Side-chain swaps in a minibinder for an HPt domain-containing protein

The binder covered a mostly helical surface on an HPt domain-containing protein from unclassified Acidobacteriota. Leucines, an isoleucine and a tyrosine gave that surface a hydrophobic middle, bordered by acidic side chains and a few basic ones. All structures and outcomes here came from computational prediction, and none was tested by experiment.

The target, possibly one domain of a larger protein: MVTERRVWQRAEALRRLGGDEELLRELCQIFLEESPKLLQKLRQAVVYGDPEAALQAAHCLKGELSYLGAGKASQIARQLQDMADDKDLSQAAEKLAFLERELANLHCAMKDSAGMLR

The 70-residue starting binder: DDDDDEEAFEEAIEVLSRFRKGRLSAEEVYSLLEPLGPHASVLQMVFFAFRRLAQRRSGSGAEAAAAAAR

Predicted structure:
């Protein structure tokens, strides 16, 4: 069982936002809505062997994940970015599967935080 | 390159925080975000956030400016 603190460093993300809870909430909401679309673009790029498309999608995910306090997922996205930059997607499918699992865990952690009234 | 993108994202987030706190007009947000255009793939989430915040902060003026950014 992955602990939510290792998946999402919410306090670190909040500190980078100057303690602005409402801004953090808005950014997390947008990420929850948009990251599945970005992940789908990355998956398609990996499946069809398109390193430039994979590079763009992985780069966006890496940056957003890092700034929202998801360092583990961001590191996996960086590895996919490096593979795409090298134009060698031969091991990308396994790394993508890792990223997908980490994003699912992250999405759960973010949704649990938004629904803390339970 | 990665450092430049993170720096651009940090700048964009600071602009959004100032906007949410009422320290910037919508027009000032556009002026501050425009120089970050080379990092456009990073800015999409920022522009979505700006639109949502503008809808809350005020009525027609900020909303119209946010819509025009599309």
């Amino acid at each position: 069982m992955v602990t939510e603190r290792r998946v999402w460093q919410r306090a670190e993300a909040l500190r980078r936002l100057g303690g602005d809870e409402e801004l953090l909430r808005e950014l997390c909401q947008i990420f929850l809505e948009e990251s599945p679309k970005l992940l789908q673009k990355l998956r398609q790029a990996v499946v069809y062997g398109d390193p430039e498309a994979a590079l763009q999608a992985a780069h966006c995910l890496k940056g957003e994940l890092s700034y929202l306090g998801a360092g583990k997922a961001s590191q996996i996205a960086r590895q996919l970015q490096d593979m795409a930059d090298d134009k060698d997607l031969s091991q990308a499918a396994e790394k993508l599967a890792f990223l997908e699992r980490e994003l699912a865990n992250l999405h759960c952690a973010m949704k649990d935080s938004a629904g803390m009234l339970r | 390159d990665d450092d430049d993108d993170e720096e651009a994202f940090e700048e964009a987030i600071e602009v959004l925080s100032r906007f949410r706190k009422g320290r910037l007009s919508a027009e000032e947000v556009y002026s501050l975000l425009e120089p970050l255009g080379p990092h456009a793939s990073v800015l999409q989430m920022v522009f979505f956030a700006f639109r949502r915040l503008a809808q809350r902060r005020s009525g027609s003026g900020a909303e119209a400016a946010a819509a025009a950014a599309r």

The binder made contact through its first and third helices. Each step changed the reference, meaning the best design so far, and was judged against it. Swaps always name binder residues, and their contact partners belong to the target.

The first step was D2A/S17F/R52F. On helix 1, D2 had formed a salt bridge with target K62 and a hydrogen bond to Q81, while S17 only grazed target L17, D20 and L23. On helix 3, R52 had rested on target I30 and paired with E33. The variant came out far behind in the prediction and could not be placed reliably on the target. Losing charge pairs on both helices may have been responsible, but the swaps could not be judged separately.

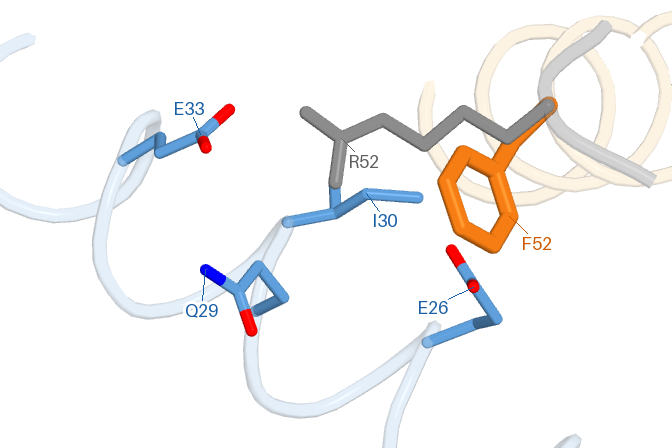
R52F laid onto the earlier design's pose near target E26, Q29, I30 and E33, with the old side chain gray, the new one orange and target residues blue. Only one of the repeated predictions is pictured each time, with dashes for its possible hydrogen bonds; a bond that most other predictions lack is treated as absent in the text.

Next came F9V/L16I/M45R. Binder F9 had lain against target Y67, binder L16 against L23, and M45 among target L27, I30, E64 and L68. Together the swaps were predicted to destabilize the complex, and no dependable pose emerged. Putting arginine's charge into largely hydrophobic surroundings was one plausible cost, and shrinking the side chain at position 9 was another.

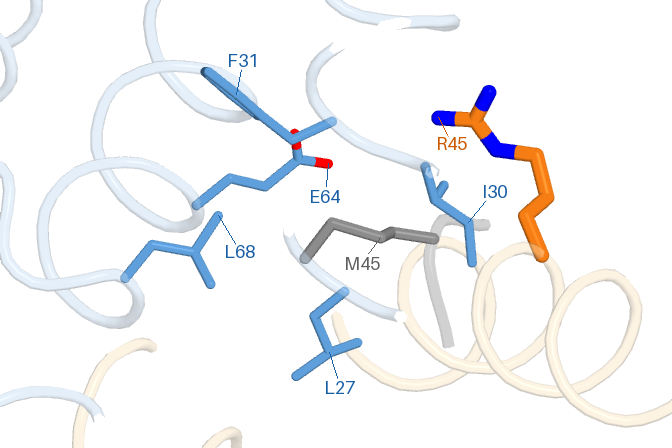
M45R laid onto the earlier design's pose, with target L27, I30, F31, E64 and L68.

R52A changed only the arginine that reached across target I30 to E33. The prediction put it far behind the reference, with its placement uncertain. Alanine could neither cover the isoleucine nor offer a polar group to the nearby glutamates, which probably explained the large loss.

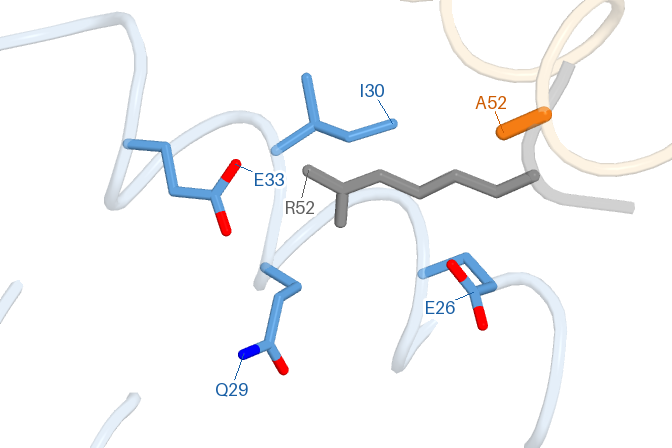
R52A laid onto the earlier design's pose beside target E26, Q29, I30 and E33.

L16F replaced the helix 1 leucine that leaned on target L23. It came out behind in the prediction, again without a trustworthy pose. Both side chains are hydrophobic, so the likely difficulty was the size or shape of the rigid ring.

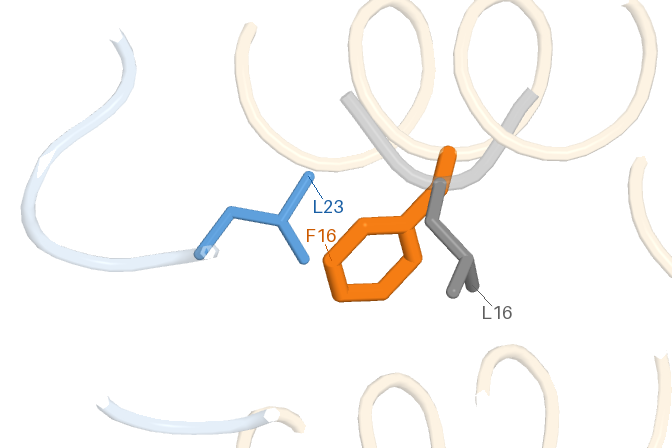
Binder swap L16F next to target L23.

L53F made the same substitution on helix 3, where the leucine had only brushed target L23 and E26. This swap was predicted to stabilize the complex, and it entered the reference. F53 made full contact with those same residues, suggesting that the ring filled space the leucine had left open.

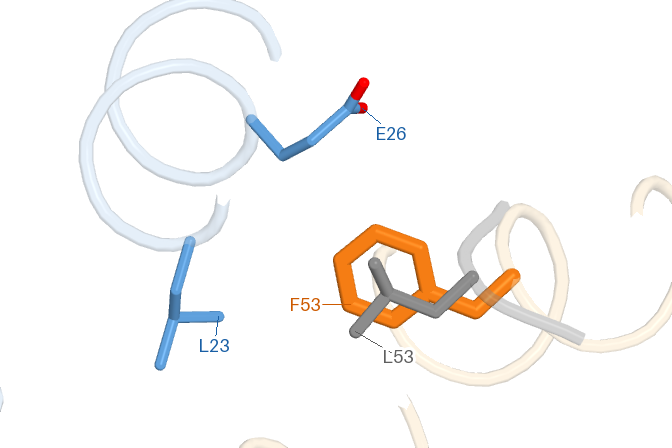
L53F with target L23 and E26.

The following step was D2N/R20K/M45I. In the reference, D2 bonded to target H59 and K62, binder R20 paired with target D20 and E22 while lying against E22 and L23, and M45 touched I30, E64 and L68. The combination came out ahead in the prediction and was carried forward whole. N2 held K62 by a hydrogen bond, K20 preserved the salt bridges, and I45 reached L27 as well as methionine's partners. A better fit of the branched isoleucine was a reasonable explanation, although no variant isolated it.

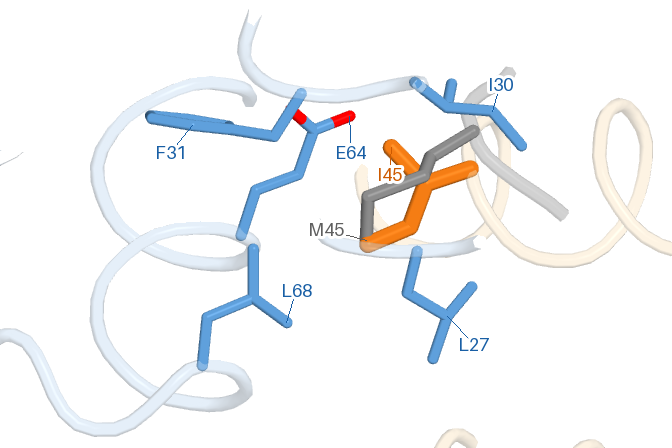
M45I among target L27, I30, F31, E64 and L68.

N2D/E10D/S17R followed. N2 had been hydrogen-bonded to target K62, whereas binder E10 and S17 had no lasting contacts in this reference. The prediction placed the variant ahead, making it the new reference. The restored D2 regained its salt bridge with K62, and D10 showed no persistent partner. Binder R17 hydrogen-bonded to the backbone of target L17, lay against G18 and L23, and paired with D20. Its long reach toward this target loop may have helped, as may the recovered charge at position 2.

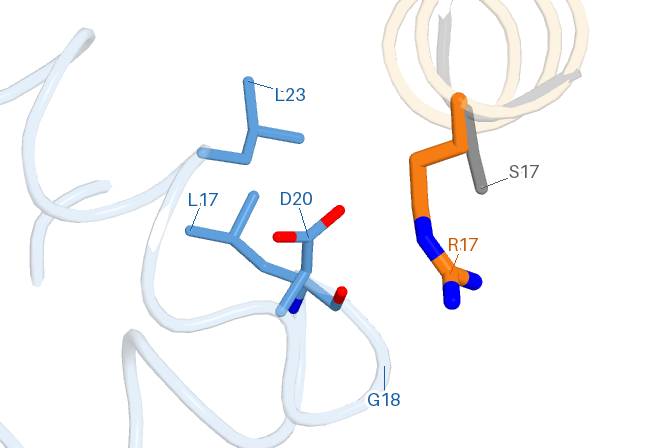
S17R beside target L17, G18, D20 and L23.

R52I altered an arginine that by then paired with target E26 and E33 and covered I30. It was predicted to destabilize the complex by a wide margin. Isoleucine still touched I30, but the salt bridges vanished. Elsewhere, binder I13 lost target L23, R17 lost D20, and I45 lost L68. Hydrophobic contact alone was apparently insufficient at a position flanked by glutamates.

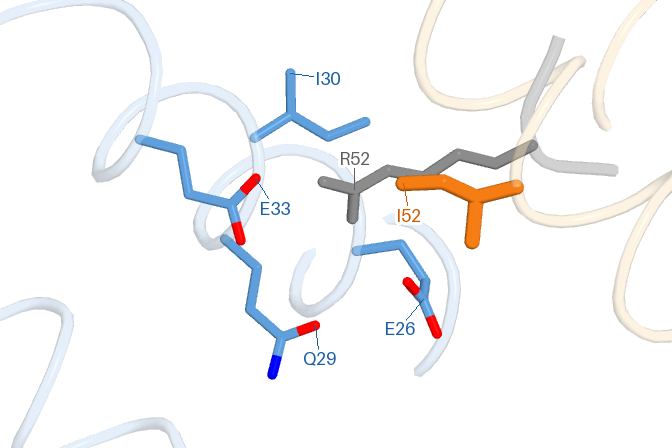
R52I with target E26, Q29, I30 and E33.

In L16E/K20Y/V46F, the outgoing residues were the leucine on target L23, the lysine paired with target D20 and E22, and a valine that just reached L27. The variant fell far behind in the prediction and had no reliable pose. Removing a positive charge and adding a negative one near an acidic patch could have been costly, as could setting glutamate against a leucine. Crowding by F46 was also possible.

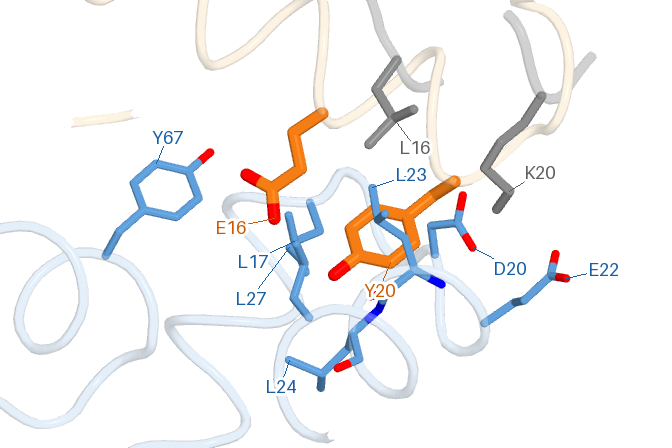
K20Y and L16E laid onto the earlier design's pose, with target L17, D20, E22, L23, L24, L27 and Y67.

Another step combined F9G/D10E/Q44K. F9 had rested on target Y67, D10 had no regular partner, and Q44 had glancing contact with E64. The set came out behind in the prediction. G9 hardly reached Y67, though E10 now lay against that tyrosine and made a backbone hydrogen bond with it. K44 paired with target E34 but sat near the like charge of target K41. Other contacts shifted both ways: binder K20 and S41 gained packing, while I13, R17 and V42 each lost a partner. The missing ring, glycine's poor support for a helix and the charge repulsion were all possible causes.

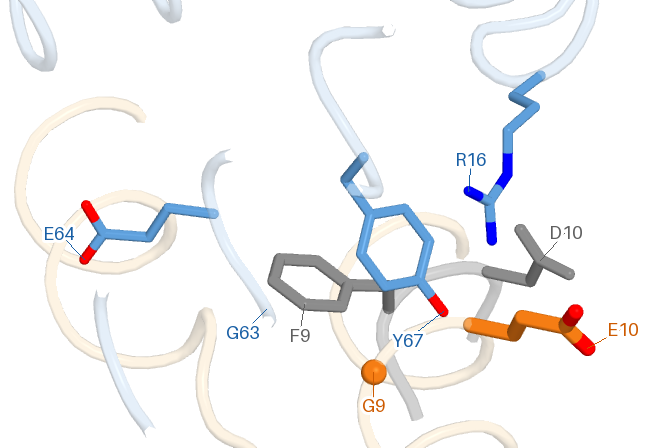
F9G and D10E near target R16, G63, E64 and Y67.

F48K exchanged a helix 3 ring that had lain over target I30 and E34. A more stable complex was predicted, and K48 joined the reference. The lysine kept contact with I30 and formed a salt bridge with E34, although binder R17 lost its pairing with target D20. A long, flexible chain may have suited this boundary between hydrophobic and acidic surface better than a ring did.

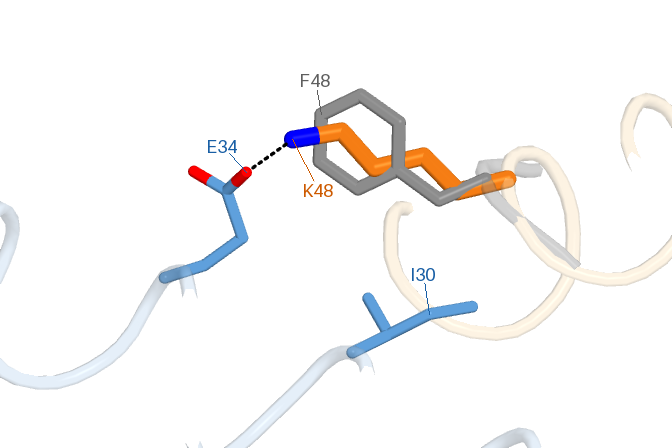
F48K against target I30 and E34.

Then came D5T/R18K/A40F. D5 had hydrogen-bonded to target H59 and made a backbone hydrogen bond with Y67, while binder R18 and A40 had no consistent contacts. The prediction was about level, so the reference stayed. T5 only skimmed H59 and G63, and K18 and F40 found no partners. Binder V42 gained target C60 as R17 lost G18. The bonds from D5 seemed dispensable, at least in this combination.

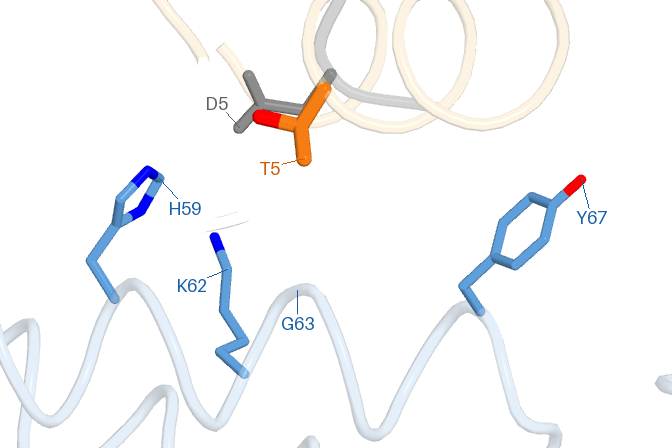
D5T near target H59, K62, G63 and Y67.

F9W enlarged the ring that, in the current reference, touched target R16, L17 and Y67. Predicted stability hardly changed, and F9 was retained. Tryptophan kept Y67 and traded the other partners for E64. Binder D2 lost target R78, E6 lost S66 and I45 lost L27, while K48 came near the like charge of target K37. The site appeared to accept a larger aromatic group without rewarding it.

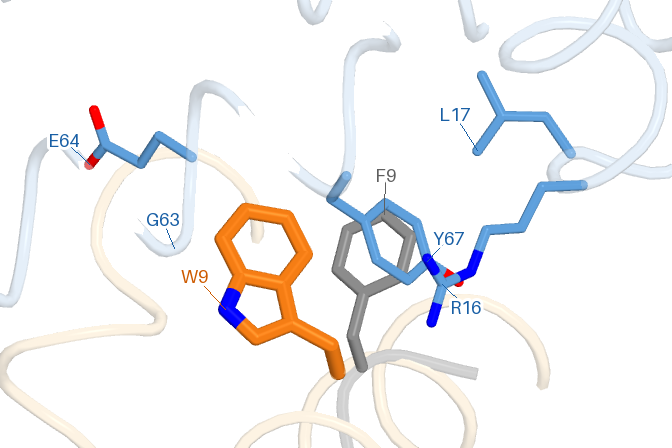
F9W with target R16, L17, G63, E64 and Y67.

R51K changed a helix 3 residue that had no sustained contact with the target. It finished even with the reference in the prediction and was not adopted. Lysine found no partner either, as might be expected of a charge-preserving swap outside the interface.

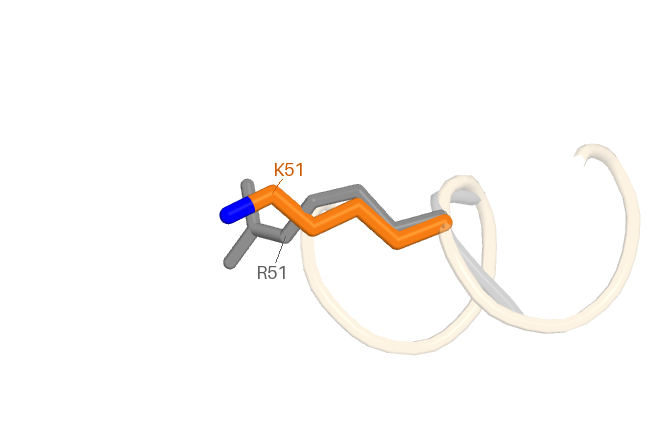
R51K, with no target residue close enough to be drawn.

S41P replaced a serine in light contact with target H59 and C60. The prediction showed no clear difference, and the serine remained. Proline grazed C60 and E64. It often disrupts helices, but was perhaps tolerated because it sat near the beginning of helix 3.

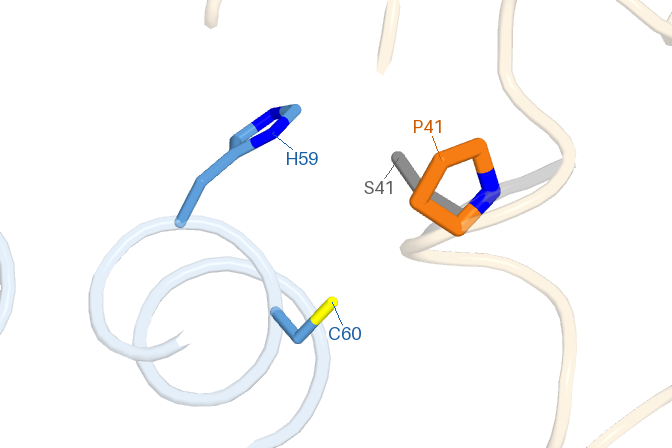
S41P beside target H59 and C60.

D5E/F9M/R17T changed a stretch of helix 1. D5 had bonded to target H59 and Y67, F9 had touched target R16, L17 and Y67, and binder R17 had engaged the L17 backbone, G18 and L23. This variant was predicted to destabilize the complex and was set aside. E5 kept only H59, M9 kept only Y67, and T17 scarcely reached L23. Binder D2 also lost target R78, and V42 lost H59. The general thinning of contacts probably mattered, though no single swap could be blamed.

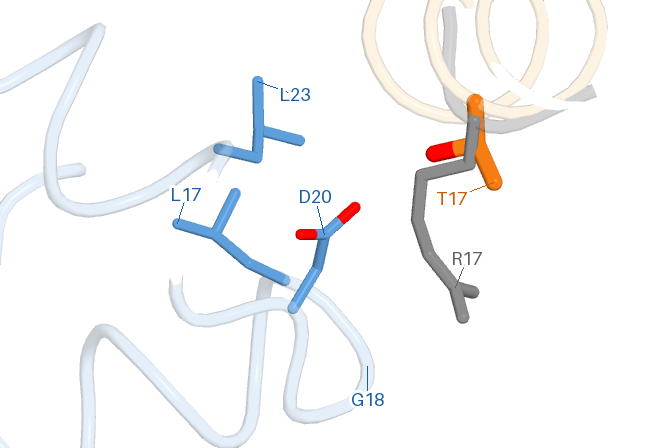
R17T near target L17, G18, D20 and L23.

R52N replaced the arginine that lay on target E26 and I30 and paired with E26 and E33. It came out roughly level in the prediction, leaving R52 in place. Asparagine made a hydrogen bond to E26. Given the large losses with alanine and isoleucine, this suggested that the position needed a polar partner for the glutamates more than a full charge. However, K48 was now present nearby and may have made the arginine easier to spare.

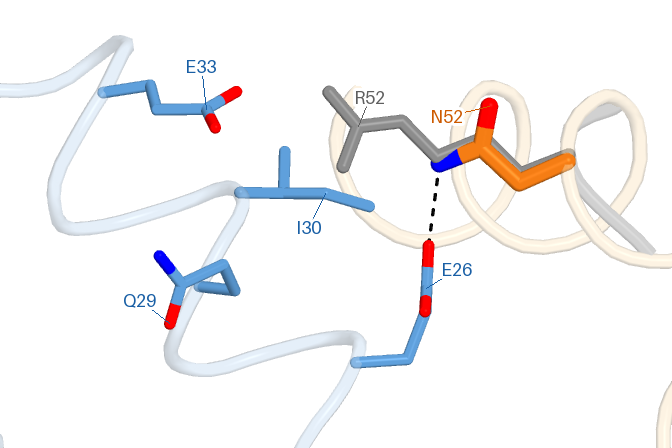
R52N with target E26, Q29, I30 and E33.

K48M changed the lysine that covered target I30 and paired with E34. The two designs were about equal in the prediction, and lysine was kept. Methionine lay against I30 and E34 without a salt bridge, and binder R17 lost target G18. The earlier gain over phenylalanine therefore seemed to owe more to a flexible, unbranched chain than to charge.

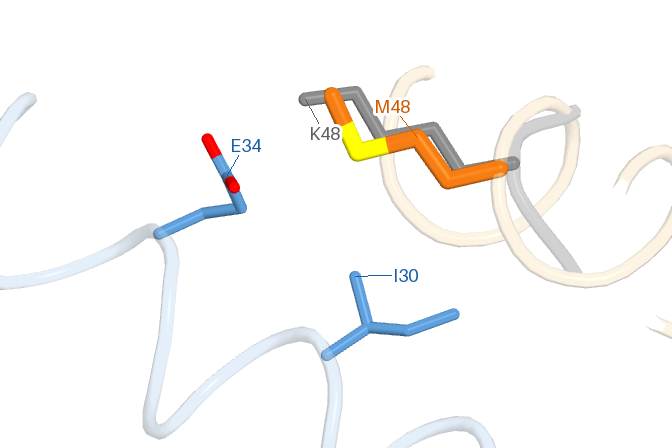
K48M against target I30 and E34.

The best design overall was the reference established by F48K, carrying E10D/S17R/R20K/M45I/F48K/L53F relative to the start. It came out far ahead of the starting binder in the prediction, with a confidently modelled interface. In that model, binder E6 and D10 both paired with target R16, although D10 had shown no steady contact when introduced.

Its sequence: DDDDDEEAFDEAIEVLRRFKKGRLSAEEVYSLLEPLGPHASVLQIVFKAFRRFAQRRSGSGAEAAAAAAR

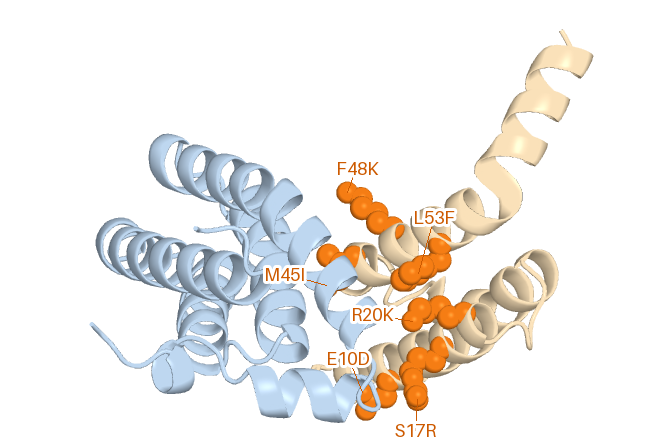
The whole final complex, with the target pale blue, the binder pale orange and the side chains that differ from the start as orange spheres.

The predictions favored a binder that covered the target's hydrophobic middle with well-fitted side chains. Phenylalanine or tryptophan served at binder position 9 against target Y67, and I13, L16 and F53 gathered around target L23. I45 sat among target L27, I30 and L68, with V42 on H59 and Y67. Along the acidic border, the favored design placed R17 at the target loop around G18, K20 by D20 and E22, and R56 by E26. Position 48 did equally well with lysine or methionine over I30 and E34, and position 52 called for a hydrogen-bond donor, arginine or asparagine, facing E26. Acidic residues early in helix 1 complemented target R16, K62 and R78.

The clearest things to avoid, according to the predictions, were alanine or isoleucine at binder position 52 and phenylalanine at 16, with phenylalanine also the weaker choice at 48. Nonaromatic residues at 9, a charge at 16 or 45, tyrosine at 20 and threonine at 17 appeared only in combinations that came out behind, so the case against each was less certain.